# Antibody Fv design against a PIN domain-containing protein

Target sequence: MSRTSRAKLHQPRQRVFVFDSEALSKAIQGDREMTALVKAAPRLDIPIVTSALTTLEAWNPSDTSRQALWNWTLSRIRIVHTDDQVIATARDMLKTAGLHGHKYAIDAVLAAVAAREAAQGAQATVFTSDTDDLHQLLAGRPVRVEKV

Starting Fv, with heavy and light chains each numbered sequentially: VH: DVQLQESGPSLVKPSQTLSLTCSVTGDSITSGEWSWIRKFPGNRLEYMGYVFLFGMAVYNPSLKSRISITRDTSKNQYYLDLNSVTTEDTATYYCANGIPEYWGQGTLVTVSA VL: DIVLTQSPATLSVTPGNSVSLSCRASQSLSDGLHWYQQKSHESPRLLIKFISLLASGIPSRFSGSGSGTDFTLSINSVETEDFGMYFCQQVDDPPDTFGGGTKLEIK

The predicted pose of the binder on its target:
Amino acid sequence: MSRTSRAKLHQPRQRVFVFDSEALSKAIQGDREMTALVKAAPRLDIPIVTSALTTLEAWNPSDTSRQALWNWTLSRIRIVHTDDQVIATARDMLKTAGLHGHKYAIDAVLAAVAAREAAQGAQATVFTSDTDDLHQLLAGRPVRVEKV
Amino acid sequence: DVQLQESGPSLVKPSQTLSLTCSVTGDSITSGEWSWIRKFPGNRLEYMGYVFLFGMAVYNPSLKSRISITRDTSKNQYYLDLNSVTTEDTATYYCANGIPEYWGQGTLVTVSA
Amino acid sequence: DIVLTQSPATLSVTPGNSVSLSCRASQSLSDGLHWYQQKSHESPRLLIKFISLLASGIPSRFSGSGSGTDFTLSINSVETEDFGMYFCQQVDDPPDTFGGGTKLEIK
């Protein structure tokens, strides 16, 4: 085993934080804890990820007074767009959980994004205000869920 | 409202460790950003670092070899340790929360032989 | 490190007049720019966060604007309680940095 291979075995897994629409909404409204997380995570080399659908769900066009906070927050977040793989994973999660996509589509897409990060070796944590739905969609996958 | 109060020595000798405590009331330190900021003579402010979620800390790179920020959630306190101080570390030290939007009163620490 | 240059260093004003304080960043920001006031013998006070959002309890005579590298704090009809130091801070790129300050003093 090479020295490079041994060094990689001792390196900690990369953390990744995944925001659902409630977590994102708290951040763009200036919630102290979520703003601190958005500020701190990138500085510790912890990417913050969300789905494009999540940003659409969190958008409030009538709150123009917070445009700079929106800009600052989104500039620190990696937005994952839907593709065939994400959608296939989301459908599989809905099927396994017995949930209908009509109600759970956006949560399922976010869960699929989180599961992809974990499958690539990251220590993924989803931040949400409703942990039950995310636990059902993520059942059996190594993704942590934190309540916000 | 969150209230922060610095405590610790006002005089430290060169090469020693500067240790300060911030006592917090009105909020739990388990959430949010809990920082140390100092103001040098001549009104220059320096953001030293902070502790937040899970006890993770972020430090100003210029201080990274000398600084430690830790917390004790059972006492609702967090701490600054700055090693190997010199007279250039003479400053008013503030603990602060948020952006920061809440600040302690500040404590003057003089480093001199 | 992002350098924030505040100008002027000192601004003398008669109460009732309006003023603008400048903060220029050494590189473009993604809107993570805050403003603080510090009066003699007091701790800093947050005035404005994220360019233009008034902090809690701050009078509406304070306002902020700007983008990219150029930012402005405006005080409409300065009151005697407004005299003191004003600092900008960026939180875009670590380490967080502060400007050198502008002293607002009575003319």

All structures and binding outcomes described here are computational predictions, not experimental measurements.

## Step 1. Heavy position 54

Replacing F with W at heavy position 54, in CDR-H2, raises predicted affinity. The phenylalanine only grazes target R15 and E146, whereas the tryptophan lies against R15, F17 and R144. Its larger ring probably covers more of this surface, where both aromatic and arginine side chains make good partners. W54 is kept.

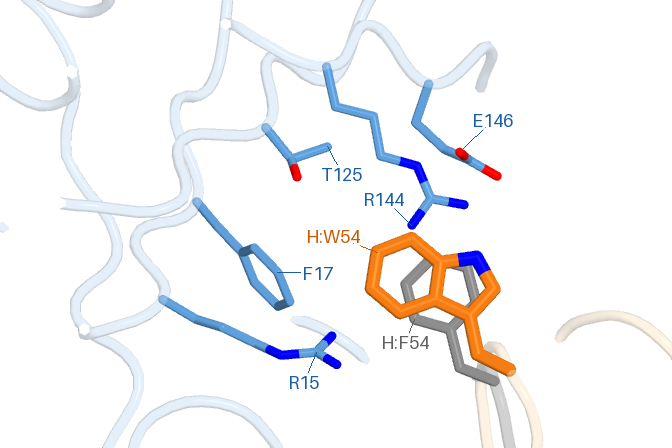
Heavy F to W at position 54 near target R15, F17 and R144, with the old side chain gray, the new one orange and target residues blue. Throughout, dashed lines are the polar contacts of just the one model drawn; the text goes by what most predictions agree on, which may be fewer bonds.

## Step 2. Light position 31

A change from D to E at light position 31, in CDR-L1, is predicted to diminish binding sharply. The aspartate rests against target A68 and hydrogen-bonds to N71. With glutamate, the complex cannot be modelled reliably. The charge is the same, so the extra length is the likely problem. D31 stays.

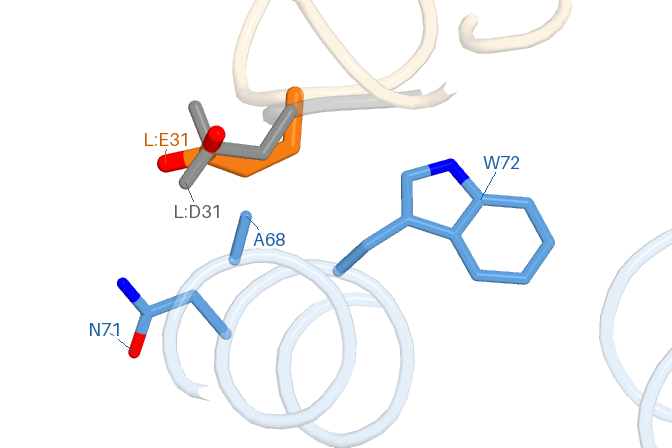
Light D to E at position 31, with target A68, N71 and W72.

## Step 3. Light position 31

With D to Q at light position 31, predicted affinity is far lower than in the best design so far. No dependable binding arrangement emerges, so the fate of the contacts with target A68 and N71 is unknown. Glutamine is neutral but as long as glutamate, which again suggests limited room. The replacement is dropped.

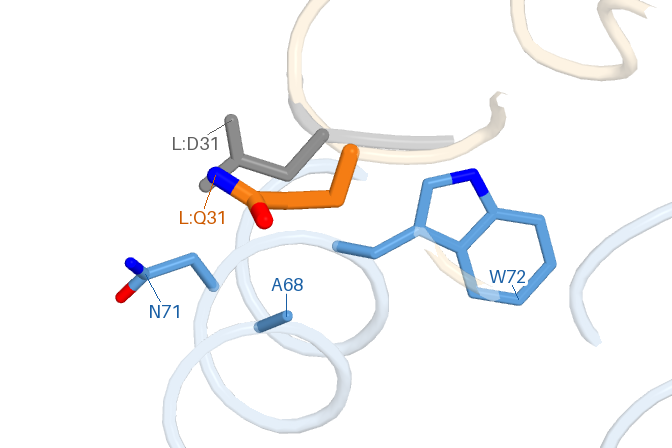
Light D to Q at position 31, with target A68, N71 and W72.

## Step 4. Light position 32

The replacement G to V at light position 32, in CDR-L1, is computed to be unfavorable. Valine presses against target W72, which glycine only brushes. However, light V91 loses its packing with W72, and light I51 its contact with target A68. The added bulk may displace these neighbors, and G32 is retained.

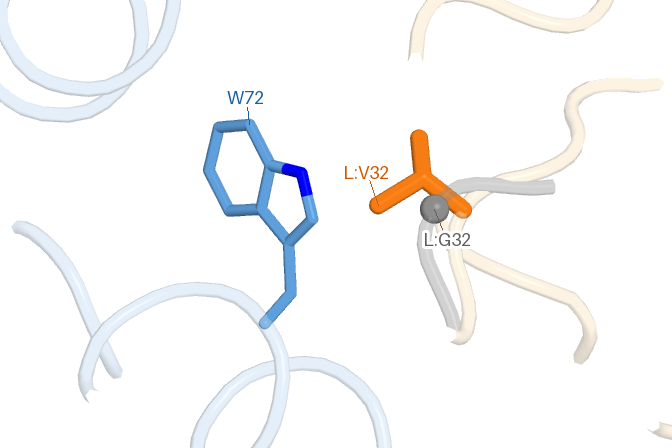
Light G to V at position 32, with target W72.

## Step 5. Heavy position 52

Changing F to T at heavy position 52, in CDR-H2, gives what is expected to be a much weaker binder. The phenylalanine covers target A36, L37 and A40, while threonine scarcely reaches A40 and L44. Among other shifts, heavy Y47 loses its hydrogen bond to target K39, and heavy L53 parts from target F127. A hydroxyl may be poorly suited to this nonpolar helix face. Threonine is not adopted.

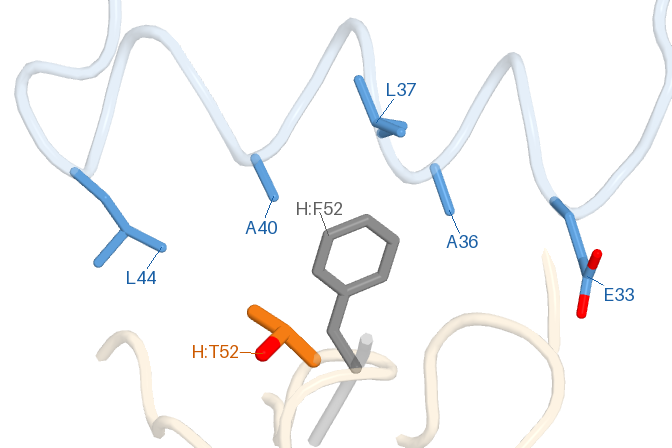
Heavy F to T at position 52, with target A36, L37, A40 and L44.

## Step 6. Light position 32

For G to E at light position 32, predicted affinity falls steeply. Glycine makes only faint contact with target W72, and the glutamate variant yields no trustworthy structure in which to examine contacts. Together with the valine result, this suggests little space for a side chain. G32 remains.

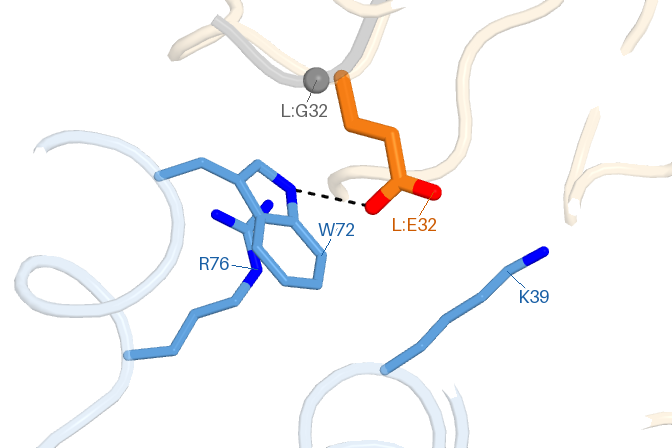
Light G to E at position 32, with target K39, W72 and R76.

## Step 7. Light position 31

Going from D to S at light position 31 is predicted to diminish binding. Serine only skims target A68, N71 and W72, giving up aspartate's contact with A68 and hydrogen bond to N71. A new hydrogen bond from light S30 to target R76 does not compensate. Serine seems too small for the site, and D31 stays.

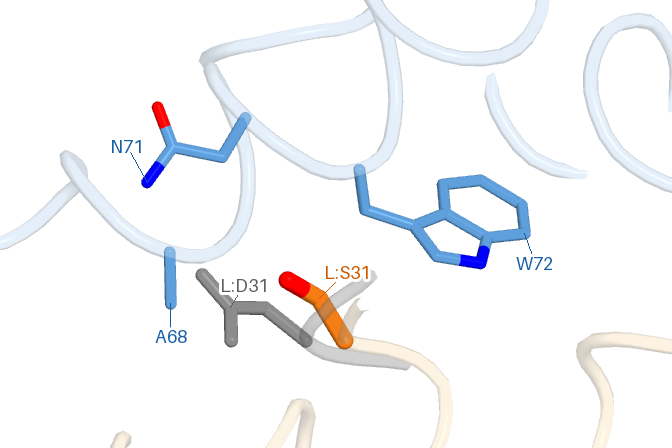
Light D to S at position 31, with target A68, N71 and W72.

## Step 8. Heavy position 31

The replacement S to R at heavy position 31, in CDR-H1, is predicted to boost binding. Serine simply rests against target E33. Arginine keeps that contact, forms salt bridges with target E33 and E146, and hydrogen-bonds to the backbone of K147. Its reach and positive charge appear to suit this acidic patch, although light L53 loses contact with target S65. R31 joins W54 in the best design so far.

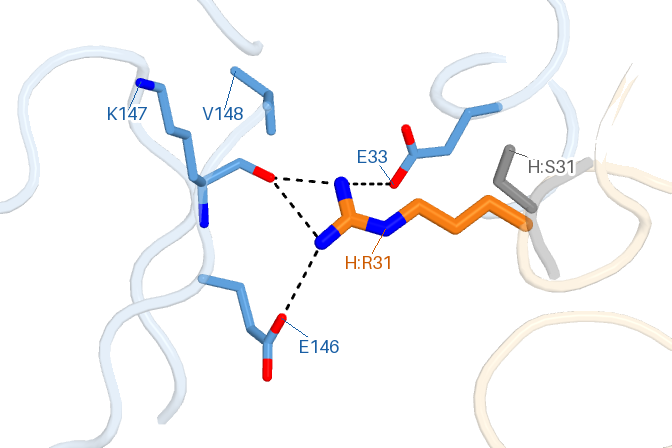
Heavy S to R at position 31, with target E33, E146 and K147.

## Step 9. Heavy position 52

With F to V at heavy position 52, the design is expected to be a stronger binder. Phenylalanine here contacts target L37, A40 and L44. Valine touches only A40, while heavy Y50 gains contact with target K39. Valine resembles threonine in shape, so nonpolar character may matter more than size, although threonine was tried before heavy R31 was present. V52 is carried forward.

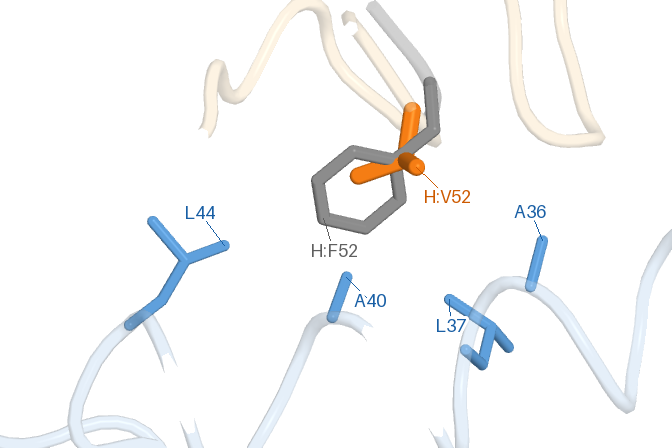
Heavy F to V at position 52, with target A36, L37, A40 and L44.

## Step 10. Light position 31

Replacing D with N at light position 31 leaves predicted affinity about the same. Asparagine still meets target A68, but the hydrogen bond to N71 disappears, as does the contact of light I51 with A68. Across the variants at this position, an aspartate-sized side chain appears more important than the charge or the hydrogen bond. D31 is retained.

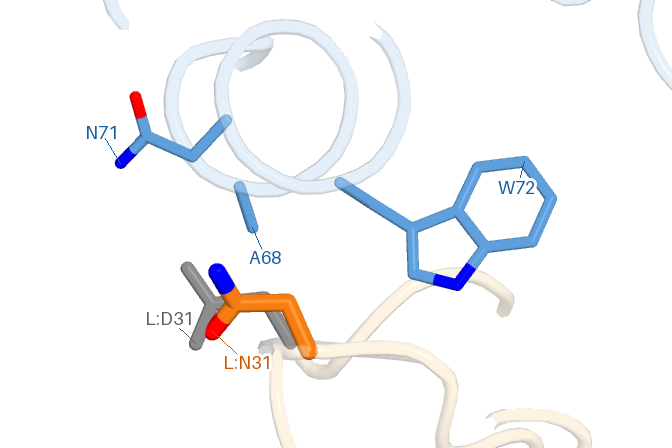
Light D to N at position 31, with target A68, N71 and W72.

## Step 11. Light position 53

The change L to T at light position 53, in CDR-L2, is computed to be neutral. Leucine lies against target R66, whereas threonine hydrogen-bonds to the backbone of S65. Heavy M56 also gains contact with target F17. The gains and the loss may roughly cancel, and leucine stays.

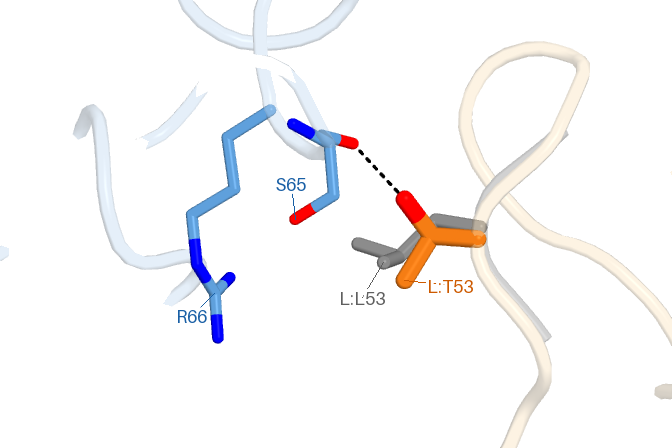
Light L to T at position 53, with target S65 and R66.

## Step 12. Light position 94

Predicted binding is essentially unchanged by P to S at light position 94, in CDR-L3. Both residues sit against target R43. A hydrogen bond to target W72 is lost from light D92 and gained by the backbone of light V91, while light D31 moves against target N71. These shifts seem to balance, and serine is not taken up.

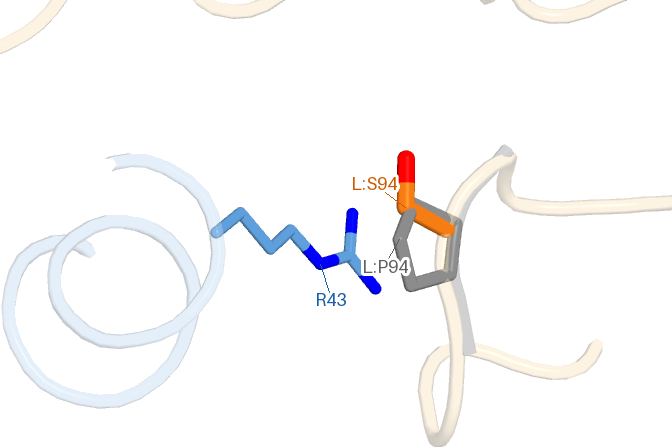
Light P to S at position 94, with target R43.

## Step 13. Heavy position 97

Replacing N with E at heavy position 97, in CDR-H3, lowers predicted affinity. Asparagine's hydrogen bond to target R32 gives way to packing and a salt bridge. Hydrogen bonds also appear from heavy Y47 to target K39 and between the backbones of light S30 and target W72, while heavy R31 loses its bond to target K147. These contacts do not readily explain the decline. N97 is kept.

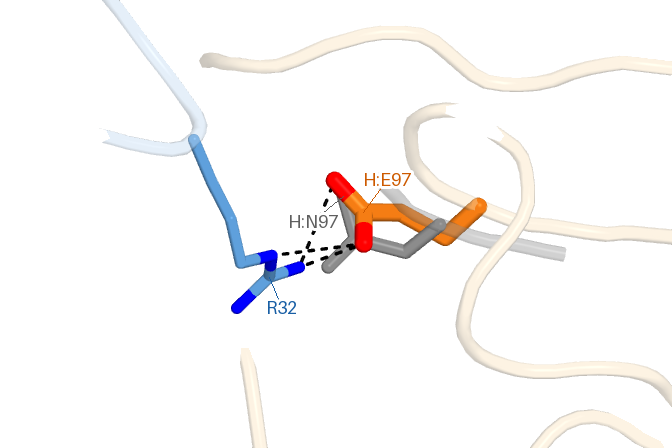
Heavy N to E at position 97, with target R32.

## Step 14. Heavy position 97

With N to G at heavy position 97, predicted affinity is little changed. Glycine makes no lasting target contact, so the hydrogen bond to target R32 appears dispensable. Heavy R31 loses its links to target E146 and K147, perhaps offset by gains that include the same two hydrogen bonds seen with glutamate. Asparagine remains.

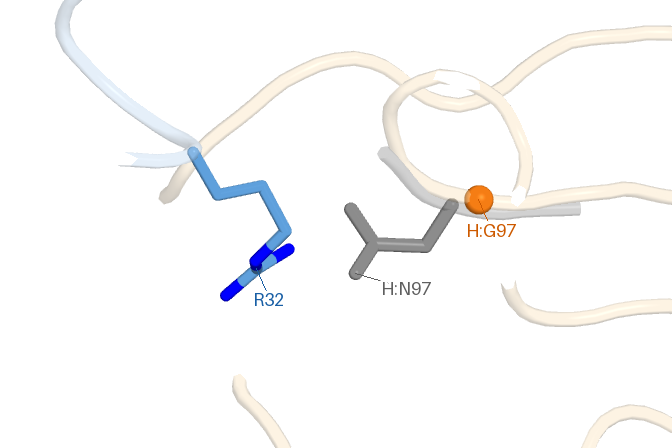
Heavy N to G at position 97, with target R32.

## Step 15. Light position 94

The replacement P to N at light position 94 is computed to be favorable. Asparagine lies against target R43, as proline does. Light D93 gains a backbone hydrogen bond to R43, and heavy M56 gains contact with target F17. Since serine was neutral, removing proline is not sufficient, and asparagine may specifically help the loop settle around R43. N94 is kept.

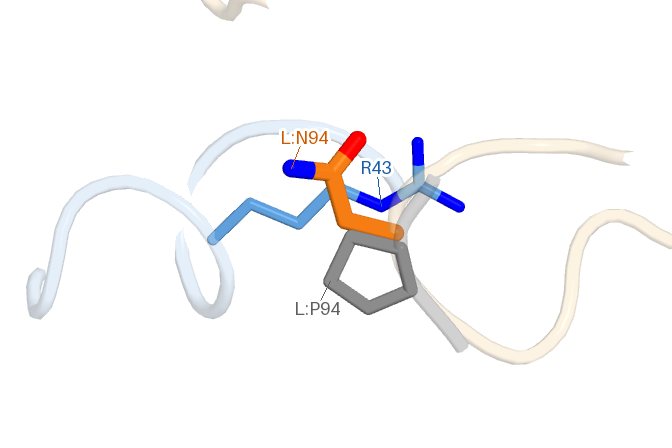
Light P to N at position 94, with target R43.

## The resulting design

The best design overall carries heavy R31, V52 and W54 and light N94. Its interface is modelled with confidence, and its predicted affinity is far higher than that of the starting Fv.

Final sequence: VH: DVQLQESGPSLVKPSQTLSLTCSVTGDSITRGEWSWIRKFPGNRLEYMGYVVLWGMAVYNPSLKSRISITRDTSKNQYYLDLNSVTTEDTATYYCANGIPEYWGQGTLVTVSA VL: DIVLTQSPATLSVTPGNSVSLSCRASQSLSDGLHWYQQKSHESPRLLIKFISLLASGIPSRFSGSGSGTDFTLSINSVETEDFGMYFCQQVDDNPDTFGGGTKLEIK

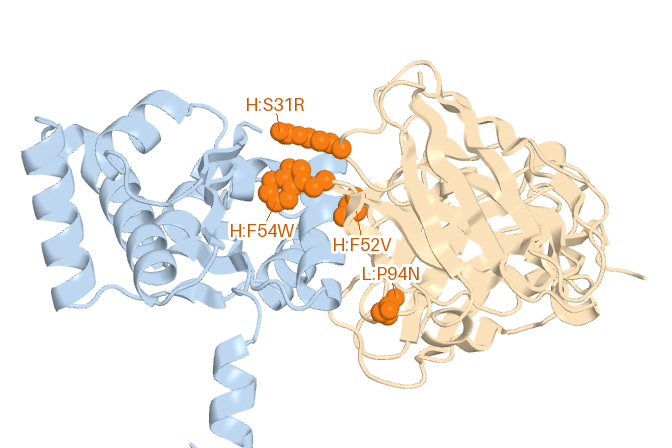
The final complex, with the target pale blue, the binder pale orange and side chains that differ from the start as orange spheres.

## What the predictions favor

The predictions favor nonpolar CDR-H2 side chains over the target's hydrophobic surface. Heavy V52 meets A40, L53 covers L37 and F127, and M56 and V58 share L44. A large aromatic at heavy 54 suits target R15 and F17.

Around this core, the model pairs opposite charges. Arginine at heavy 31 engages target E33 and E146. Heavy E33 and E101 and light D92 and D96, none of them varied here, pair with target R32, K39, R43 and R76. Light F50 and V91 contact target W72, and asparagine is preferred at light 94, beside target R43.

Light 31 is best served by aspartate or asparagine, and light 32 by glycine. The predictions disfavor longer or smaller residues at light 31, added bulk at light 32, threonine at heavy 52, and glutamate at heavy 97 despite its salt bridge.